Substitutions in a nanobody against a phage head-tail adaptor

The target was a phage head-tail adaptor, and the binder was a nanobody; each chain is numbered sequentially as shown.

Target sequence: MKIGKMDKRITLLRPIPSEDGYGGFHTDYEEEGKIWAQVIQTNYAEQEAQGTLMNREQLRLKIRPRKDIRRGWQFKLSGEIYEIETVDNTYRDSTTLIVHRYEQGV

Starting nanobody, the first working design: QVQLQESGGGLVQAGGSLRLSCAASGNISDISTMGWYRQAPGKEREFVAGIFYDAGAYADSVKGRFTISRDNAKNTVYLQMNSLKPEDTAVYYCAARKRFSSYPYWGQGTQVTVSS

Computed backbone of the complex, before any changes:
């Protein structure tokens, strides 16, 4: 792992769901710690989300290997919140995250 | 948009078990939440169990007896109901929501009857 390329500090957030009485959840987040990450790709695209066409930022990040992160976790990076779509653990020396942010803040 | 189909209900003696299934179809790529509600005759519908991606939550009345699980490849949620009591008799409804949406999708319901 080349730690010198991991120059972004992210704060991991684990979802804590509770029901809302109407078929869904209020989802709170618990901080799980701060880690170093490398942003290896940034894409901007129009994408349908919840029936609405929206611009969204998608990132590919590399972090040190770990197996606890799941889809639906979030992290803070530079004041923005990203939600994790994909966790790729196929490589032994790293974990790759595909994450997104919509134009609306938390 | 999203269609939900419950199955697995029926008649069972107290102390028995049932497994409910709910399969989602249609425009399902961004469903973040699936779960179960129930309604007994003359009572309000109440939350039973739900799952946000891989994180589950349960009503106090079913903790330790019911287990929710999700098969993302099949877009199906399951409710394993053990140690059933007559008080568990109700119509069980599947519910689903997409991420960042306030619109719930509901199934038609499946009857669970627990005899003493």
């Amino acid at each position: 792992m080349k730690i010198g390329k991991m120059d972004k500090r992210i704060t991991l957030l684990r979802p804590i769901p509770s029901e809302d009485g109407y078929g869904g959840f209020h989802t709170d987040y618990e901080e799980e710690g701060k880690i170093w990450a490398q942003v290896i790709q940034t894409n901007y695209a129009e994408q349908e989300a919840q029936g609405t066409l929206m611009n969204r930022e998608q990132l590919r990040l590399k972090i040190r290997p770990r197996k606890d992160i799941r889809r639906g976790w979030q992290f803070k990076l530079s004041g923005e919140i990203y939600e994790i779509e994909t966790v790729d653990n196929t490589y032994r020396d790293s974990t790759t995250l595909i994450v997104h942010r919509y134009e609306q803040g938390v | 948009q999203v269609q939900l189909q419950e199955s697995g209900g029926g008649l069972v003696q107290a102390g028995g078990s049932l497994r409910l299934s709910c399969a989602a179809s249609g425009n399902i790529s961004d469903i973040s939440t699936m779960g179960w509600y129930r309604q007994a005759p003359g009572k309000e519908r109440e939350f039973v169990a739900g799952i946000f991606y891989d994180a589950g939550a349960y009503a106090d009345s079913v903790k330790g007896r019911f287990t929710i699980s999700r098969d993302n490849a099949k877009n199906t949620v399951y409710l394993q109901m053990n140690s059933l009591k007559p008080e568990d008799t109700a119509v069980y409804y599947c519910a689903a929501r997409k991420r960042f949406s306030s619109y719930p999708y509901w199934g038609q319901g499946t009857q669970v009857t627990v005899s003493s």

Every structure and every effect on binding described here was computed by a structure prediction model and its scoring of the interface, and none was measured.

1. The first mutant carried I51F, in CDR2 of the nanobody. Predicted affinity fell sharply, and the working design was kept. I51 had touched the target's F25 only lightly. With F51 in its place, the model no longer gave a binding pose that could be trusted, so no new contact can be described. The likeliest reason is size: phenylalanine is bulkier than isoleucine, and this position may have had little room for it.

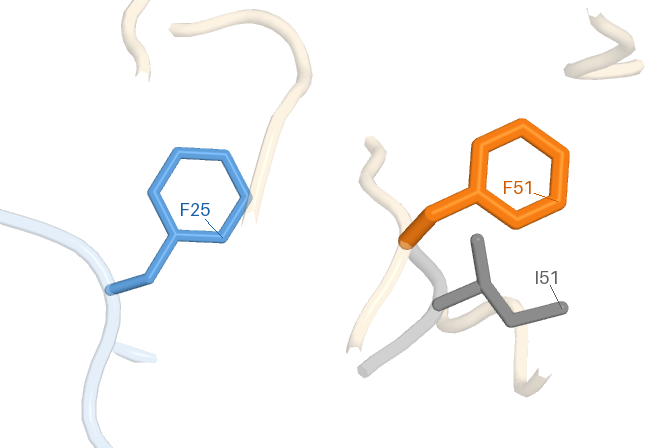
Close-up of I51F near the target's F25, with the old side chain in gray, the new one in orange and the target in blue. These views use one predicted model apiece and draw its polar contacts as dashes; the description keeps to bonds found in a majority of the models.

2. The next mutant was F52H, one position along in CDR2. It was predicted to weaken binding greatly, so the working design stayed as it was. F52 had lain against the target's P15, P17 and T27, a largely nonpolar patch. No reliable pose was found with H52. Histidine keeps an aromatic ring but is smaller and more polar than phenylalanine, which probably suited these prolines less well.

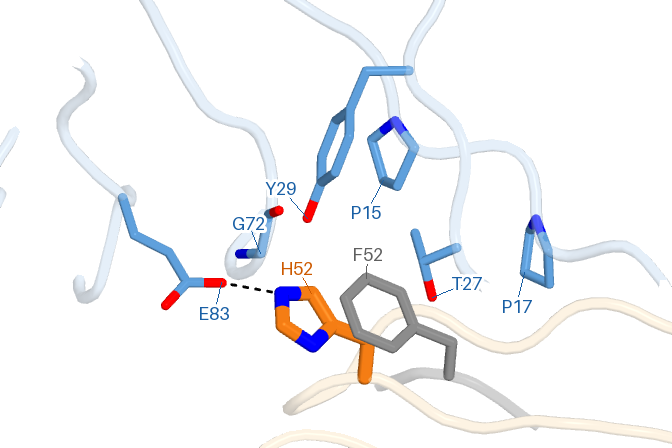
Close-up of F52H, with target residues P15, P17, T27, Y29, G72 and E83 drawn.

3. F52E was then tried at the same CDR2 position of the unchanged working design. A large loss of predicted affinity followed, and the substitution was not carried forward. The phenylalanine had packed against P15, P17 and T27 of the target; the glutamate variant had no dependable pose. A negatively charged side chain gains little from a nonpolar surface, and the cost of placing one there may explain the result.

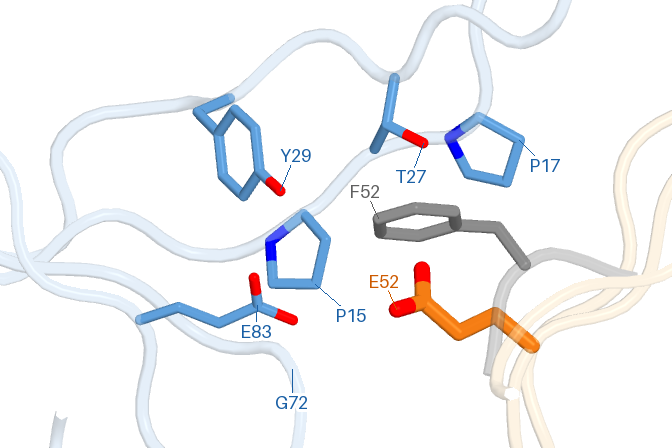
Close-up of F52E, with target residues P15, P17, T27, Y29, G72 and E83 drawn.

4. In the following mutant, F52S, the same phenylalanine was replaced by serine. Binding was again predicted to be far weaker, and F52 was retained. Serine is small and polar, so it could not have covered P15, P17 and T27 of the target as the aromatic ring had. The model offered no pose firm enough to show what S52 did instead. Loss of nonpolar bulk is the simplest inference.

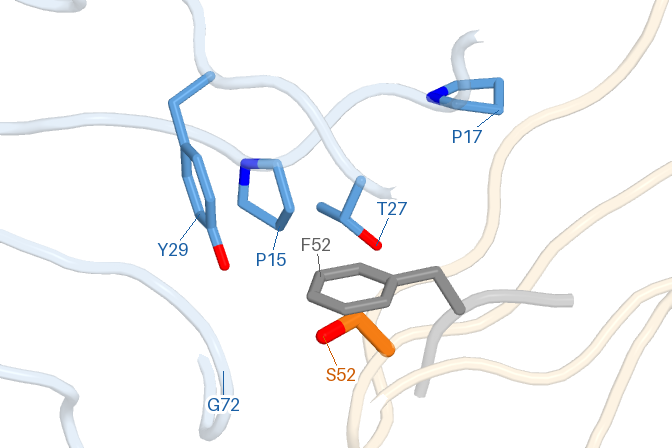
Close-up of F52S, with target residues P15, P17, T27, Y29 and G72 drawn.

5. G50W placed a tryptophan near the start of CDR2. The mutant was predicted to bind much less well, and the working design did not change. G50 had made only slight contact with the target's F25. An aromatic side chain might have been expected to suit that phenylalanine, yet the binding pose could not be predicted with confidence. Going from the smallest residue to the largest probably asked for more space than was available.

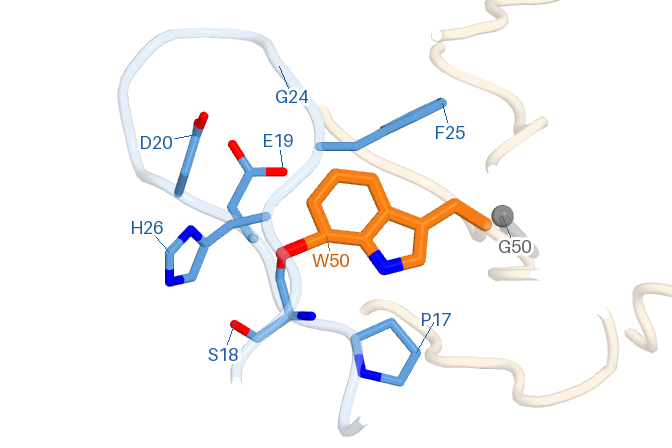
Close-up of G50W, with target residues P17, S18, E19, D20, G24, F25 and H26 drawn.

6. P104L changed a residue in CDR3. Predicted affinity was essentially unchanged, and the substitution was not adopted. P104 had only brushed the target's Y22, and L104 held no steady contact. Elsewhere, the nanobody's R97 lost its salt bridge with D20 and its packing on G24, while its side chain gained an H-bond to the backbone of F25. W106, in the framework, also lost its packing on G23. These gains and losses may have roughly offset one another.

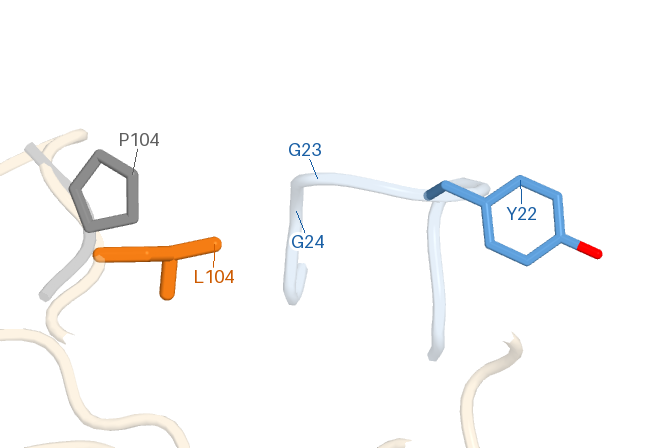
Close-up of P104L, with target residues Y22, G23 and G24 drawn.

7. F52T returned to the centre of CDR2 with threonine. The mutant suffered a large drop in predicted affinity, and phenylalanine was kept. Threonine has a methyl group that serine lacks, but it is still much smaller than phenylalanine and carries a polar hydroxyl. The packing on the target's P15, P17 and T27 was not replaced by anything the model could place reliably. A short side chain was probably insufficient to fill this site.

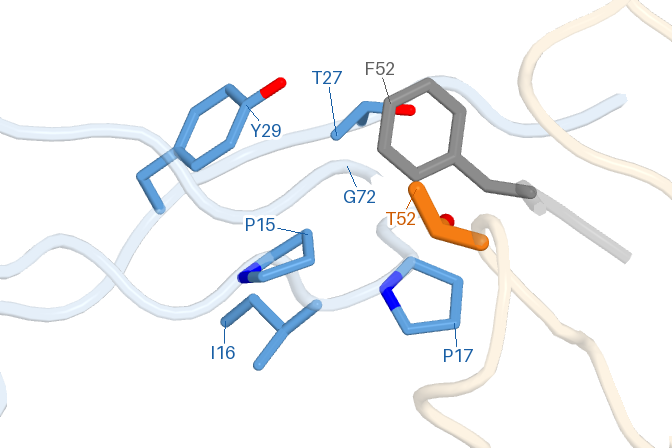
Close-up of F52T, with target residues P15, I16, P17, T27, Y29 and G72 drawn.

8. F100Y exchanged one aromatic residue for another in CDR3. It was predicted to strengthen binding, and the mutant became the new working design. F100 had packed on the target's Y102. Y100 kept that packing and added an H-bond to H100 of the target. The two side chains differ only by the tyrosine hydroxyl, so the added polar contact is a plausible source of the gain.

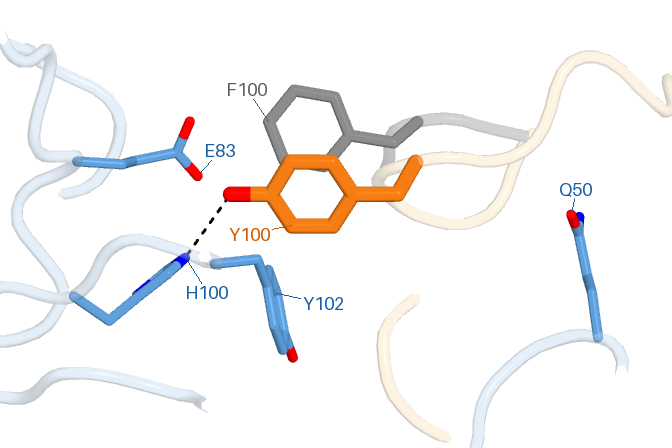
Close-up of F100Y, with target residues Q50, E83, H100 and Y102 drawn.

9. A57V, made in the working design that now carried Y100, enlarged a small residue at the end of CDR2. Binding was predicted to weaken, and A57 was retained. The alanine had packed on the target's P17; the valine kept this contact and also reached F25. The listed contacts therefore do not explain the loss. Valine's extra bulk may have carried a cost that they do not show.

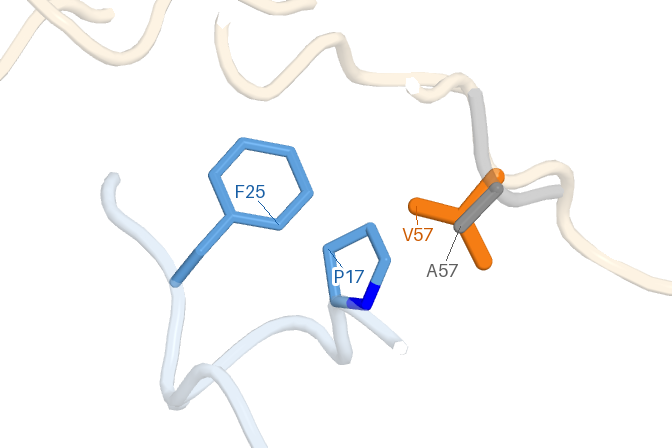
Close-up of A57V in the design carrying Y100, with target residues P17 and F25 drawn.

10. G56T replaced the neighbouring CDR2 glycine with threonine. The mutant was predicted to bind about as well as the working design, which was left unchanged. Both G56 and T56 came no more than marginally close to the target's P17. Since the larger, more polar side chain formed no firm new contact, the lack of any clear effect was consistent with a position at the margin of the interface.

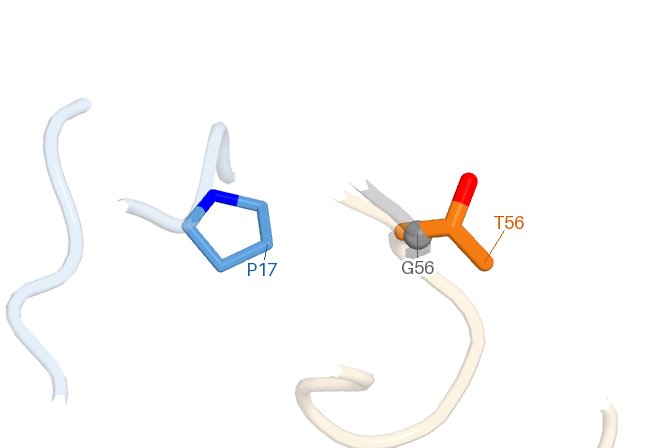
Close-up of G56T, with target residue P17 drawn.

11. Y53S removed an aromatic side chain from CDR2. A severe loss of predicted affinity resulted, and Y53 stayed in the working design. The tyrosine had packed on R71 and G72 of the target. With serine, no trustworthy pose remained. Serine retains a hydroxyl but not the ring, so the loss of aromatic surface over R71 and G72 is the more likely cause.

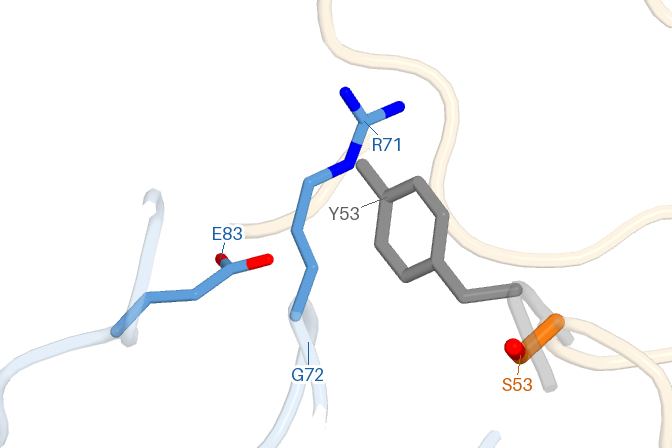
Close-up of Y53S, with target residues R71, G72 and E83 drawn.

12. I28T altered a CDR1 residue that had no steady contact with the target. Predicted affinity rose, and T28 joined Y100 in the working design. T28 made no steady contact either. The one gain listed was at a distance: F52 of the nanobody now also packed on the target's F25. An indirect effect is possible, but the contacts do not show how the substitution would have produced it.

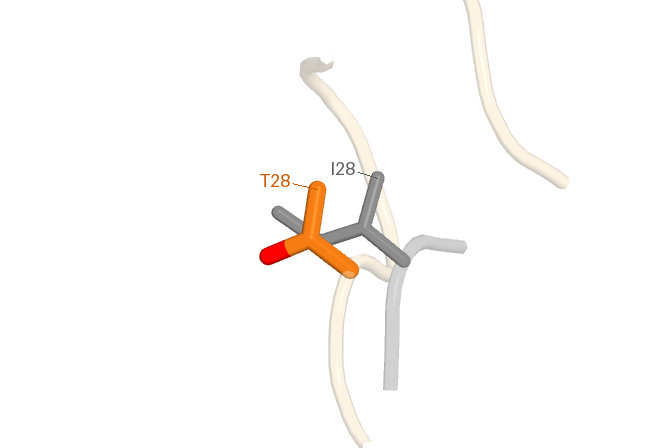
Close-up of I28T, with no target residue close enough to be drawn.

13. A57V was made again, this time in the working design with both T28 and Y100. It was predicted to weaken binding greatly, and alanine was kept once more. In this background A57 had packed on both P17 and F25 of the target, whereas V57 retained only F25. Valine is larger and more nonpolar, yet the contact with P17 was lost. Its additional bulk may again have been poorly accommodated.

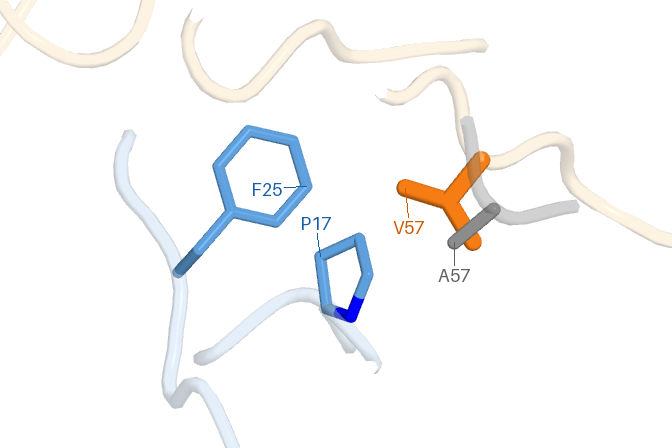
Close-up of A57V in the design carrying T28 and Y100, with target residues P17 and F25 drawn.

14. F52M tested a long, nonpolar side chain without a ring in CDR2. The mutant's predicted affinity fell by a large margin, so F52 remained. In the working design this phenylalanine had packed on P15, P17, F25, T27 and G72 of the target. No confident placement was obtained for M52. Methionine is nonpolar, so hydrophobic character alone was apparently not enough; the flat aromatic ring may have mattered as well.

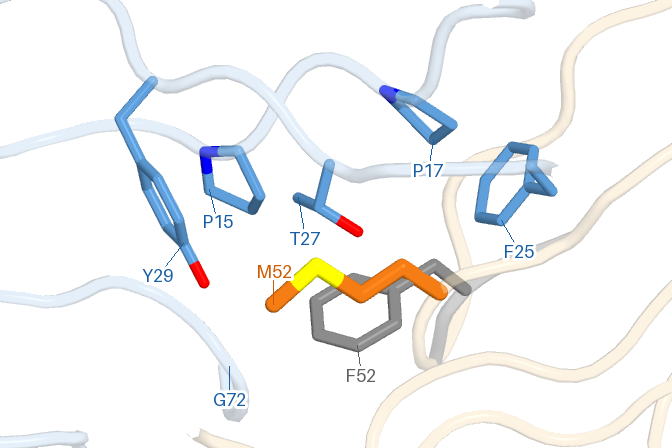
Close-up of F52M, with target residues P15, P17, F25, T27, Y29 and G72 drawn.

15. R99K kept a positive charge in CDR3 but changed the group that carried it. Binding was predicted to be far weaker, and the arginine was retained. R99 had packed on the target's E83 and formed a salt bridge with it. Lysine could in principle also pair with a glutamate, yet the model gave no dependable pose. Charge alone therefore seemed insufficient, and arginine's larger, flatter charged group may have suited the site better.

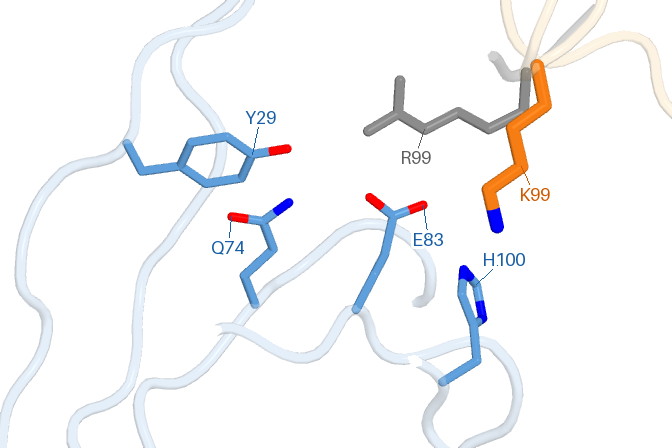
Close-up of R99K, laid onto the earlier design's pose, with target residues Y29, Q74, E83 and H100 drawn.

16. Y100F restored the original CDR3 phenylalanine in the current working design. The mutant was predicted to bind less well, and Y100 was kept. The tyrosine had made an H-bond to H100 and packed on Q50 and Y102 of the target, while its backbone made an H-bond to Q50. F100 kept a backbone H-bond with Q50 and the packing on Y102, but lost the bond to H100. As phenylalanine lacks the hydroxyl, that loss probably contributed.

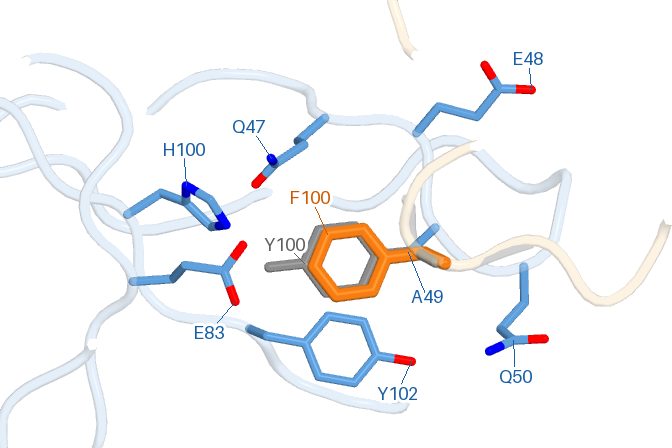
Close-up of Y100F, with target residues Q47, E48, A49, Q50, E83, H100 and Y102 drawn.

17. G50A added a single methyl group near the start of CDR2. It was predicted to strengthen binding, and A50 entered the working design beside T28 and Y100. G50 had barely met the target's F25, whereas A50 packed on it. The nanobody's Y37 and A95 also gained packing on F25, while F52 and A57 lost theirs; Y37 lost its H-bond to the backbone of G23. A small nonpolar side chain plausibly suited F25 without crowding it.

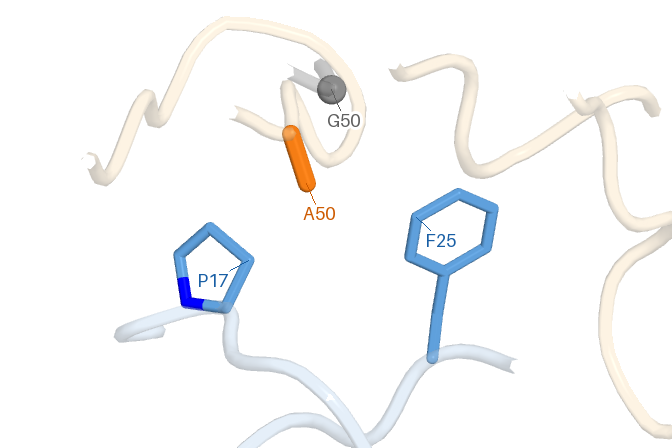
Close-up of G50A, with target residues P17 and F25 drawn.

18. Y100S replaced the CDR3 tyrosine with serine. Predicted affinity declined, and the working design was unchanged. Y100 had packed on H100 and Y102 of the target, made an H-bond to H100 and, through its backbone, another to Q50. S100 held no steady contact. A salt bridge between the nanobody's D30 and the target's R71 disappeared too. Serine has a hydroxyl but is much smaller and has no ring, which probably left this surface uncovered.

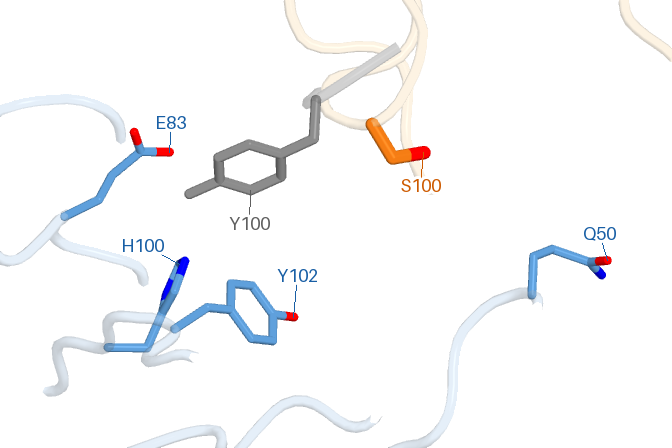
Close-up of Y100S, with target residues Q50, E83, H100 and Y102 drawn.

19. R99Q exchanged the CDR3 arginine for an uncharged, polar residue. The mutant was predicted to bind more weakly, and R99 was kept. The arginine had made an H-bond to the target's Y29, and had packed on E83 and formed a salt bridge with it. Q99 retained only an H-bond to E83. The D30 salt bridge with R71 was also lost. Without a positive charge, glutamine could not replace the ionic contact, a likely part of the loss.

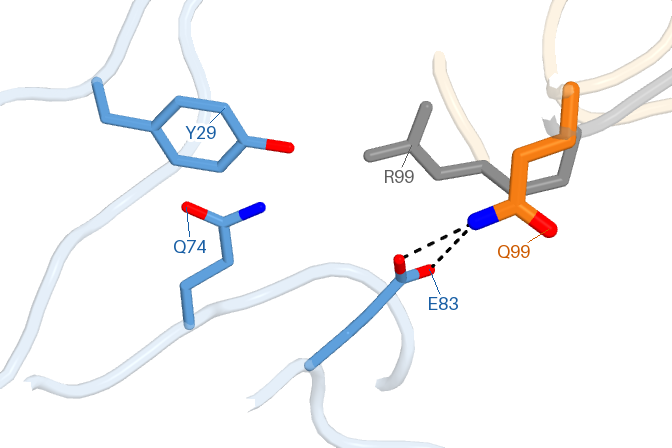
Close-up of R99Q, with target residues Y29, Q74 and E83 drawn.

The best design overall was therefore the one carrying I28T + G50A + F100Y. It was predicted to bind far more strongly than the starting nanobody, with a confident interface.

Final nanobody: QVQLQESGGGLVQAGGSLRLSCAASGNTSDISTMGWYRQAPGKEREFVAAIFYDAGAYADSVKGRFTISRDNAKNTVYLQMNSLKPEDTAVYYCAARKRYSSYPYWGQGTQVTVSS

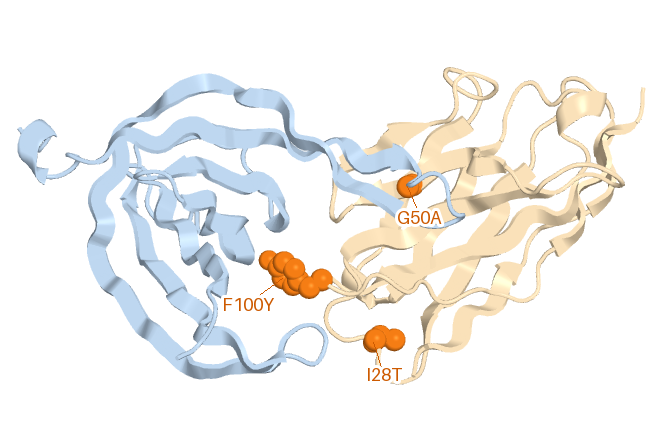
The whole final complex, with the target in pale blue, the binder in pale orange and the side chains that differ from the start shown as orange spheres.

For this target, the predictions favor a nonpolar, aromatic centre flanked by polar and charged contacts. Position 52 of the nanobody called for phenylalanine: it packed on P15, P17 and T27, and histidine, glutamate, serine, threonine and methionine were all predicted to be much poorer. Polar, charged and short side chains are best avoided there, and a flexible nonpolar one was no substitute. At position 53, tyrosine over R71 and G72 was favored over serine, the only alternative tried.

Around F25 and P17, small residues were preferred. Alanine at position 50 was predicted to improve on glycine, while tryptophan, tested in an earlier background, was strongly disfavored. Alanine at position 57 was better than valine in both backgrounds, and phenylalanine at position 51 was also disfavored. Nonpolar character suits this region, but added bulk should be introduced cautiously.

In CDR3, position 100 favored tyrosine, which combined an aromatic surface for Y102 with an H-bond to H100; phenylalanine and serine were both predicted to be weaker. Position 99 favored arginine, facing E83 and Y29, over lysine or glutamine. Both a positive charge and the arginine group itself therefore appear useful.

Some lessons remain less certain. Threonine at position 28 was predicted to help, though its contacts do not say why. Positions 56 and 104 tolerated the single substitution tried at each. In the final design, D30 and D54 formed salt bridges with the target's R71 and R70, which suggests that acidic side chains suit that edge, but neither position was tested directly. Keeping those contacts, the aromatic residues at 52, 53 and 100, and the arginine at 99 is what the predictions favor.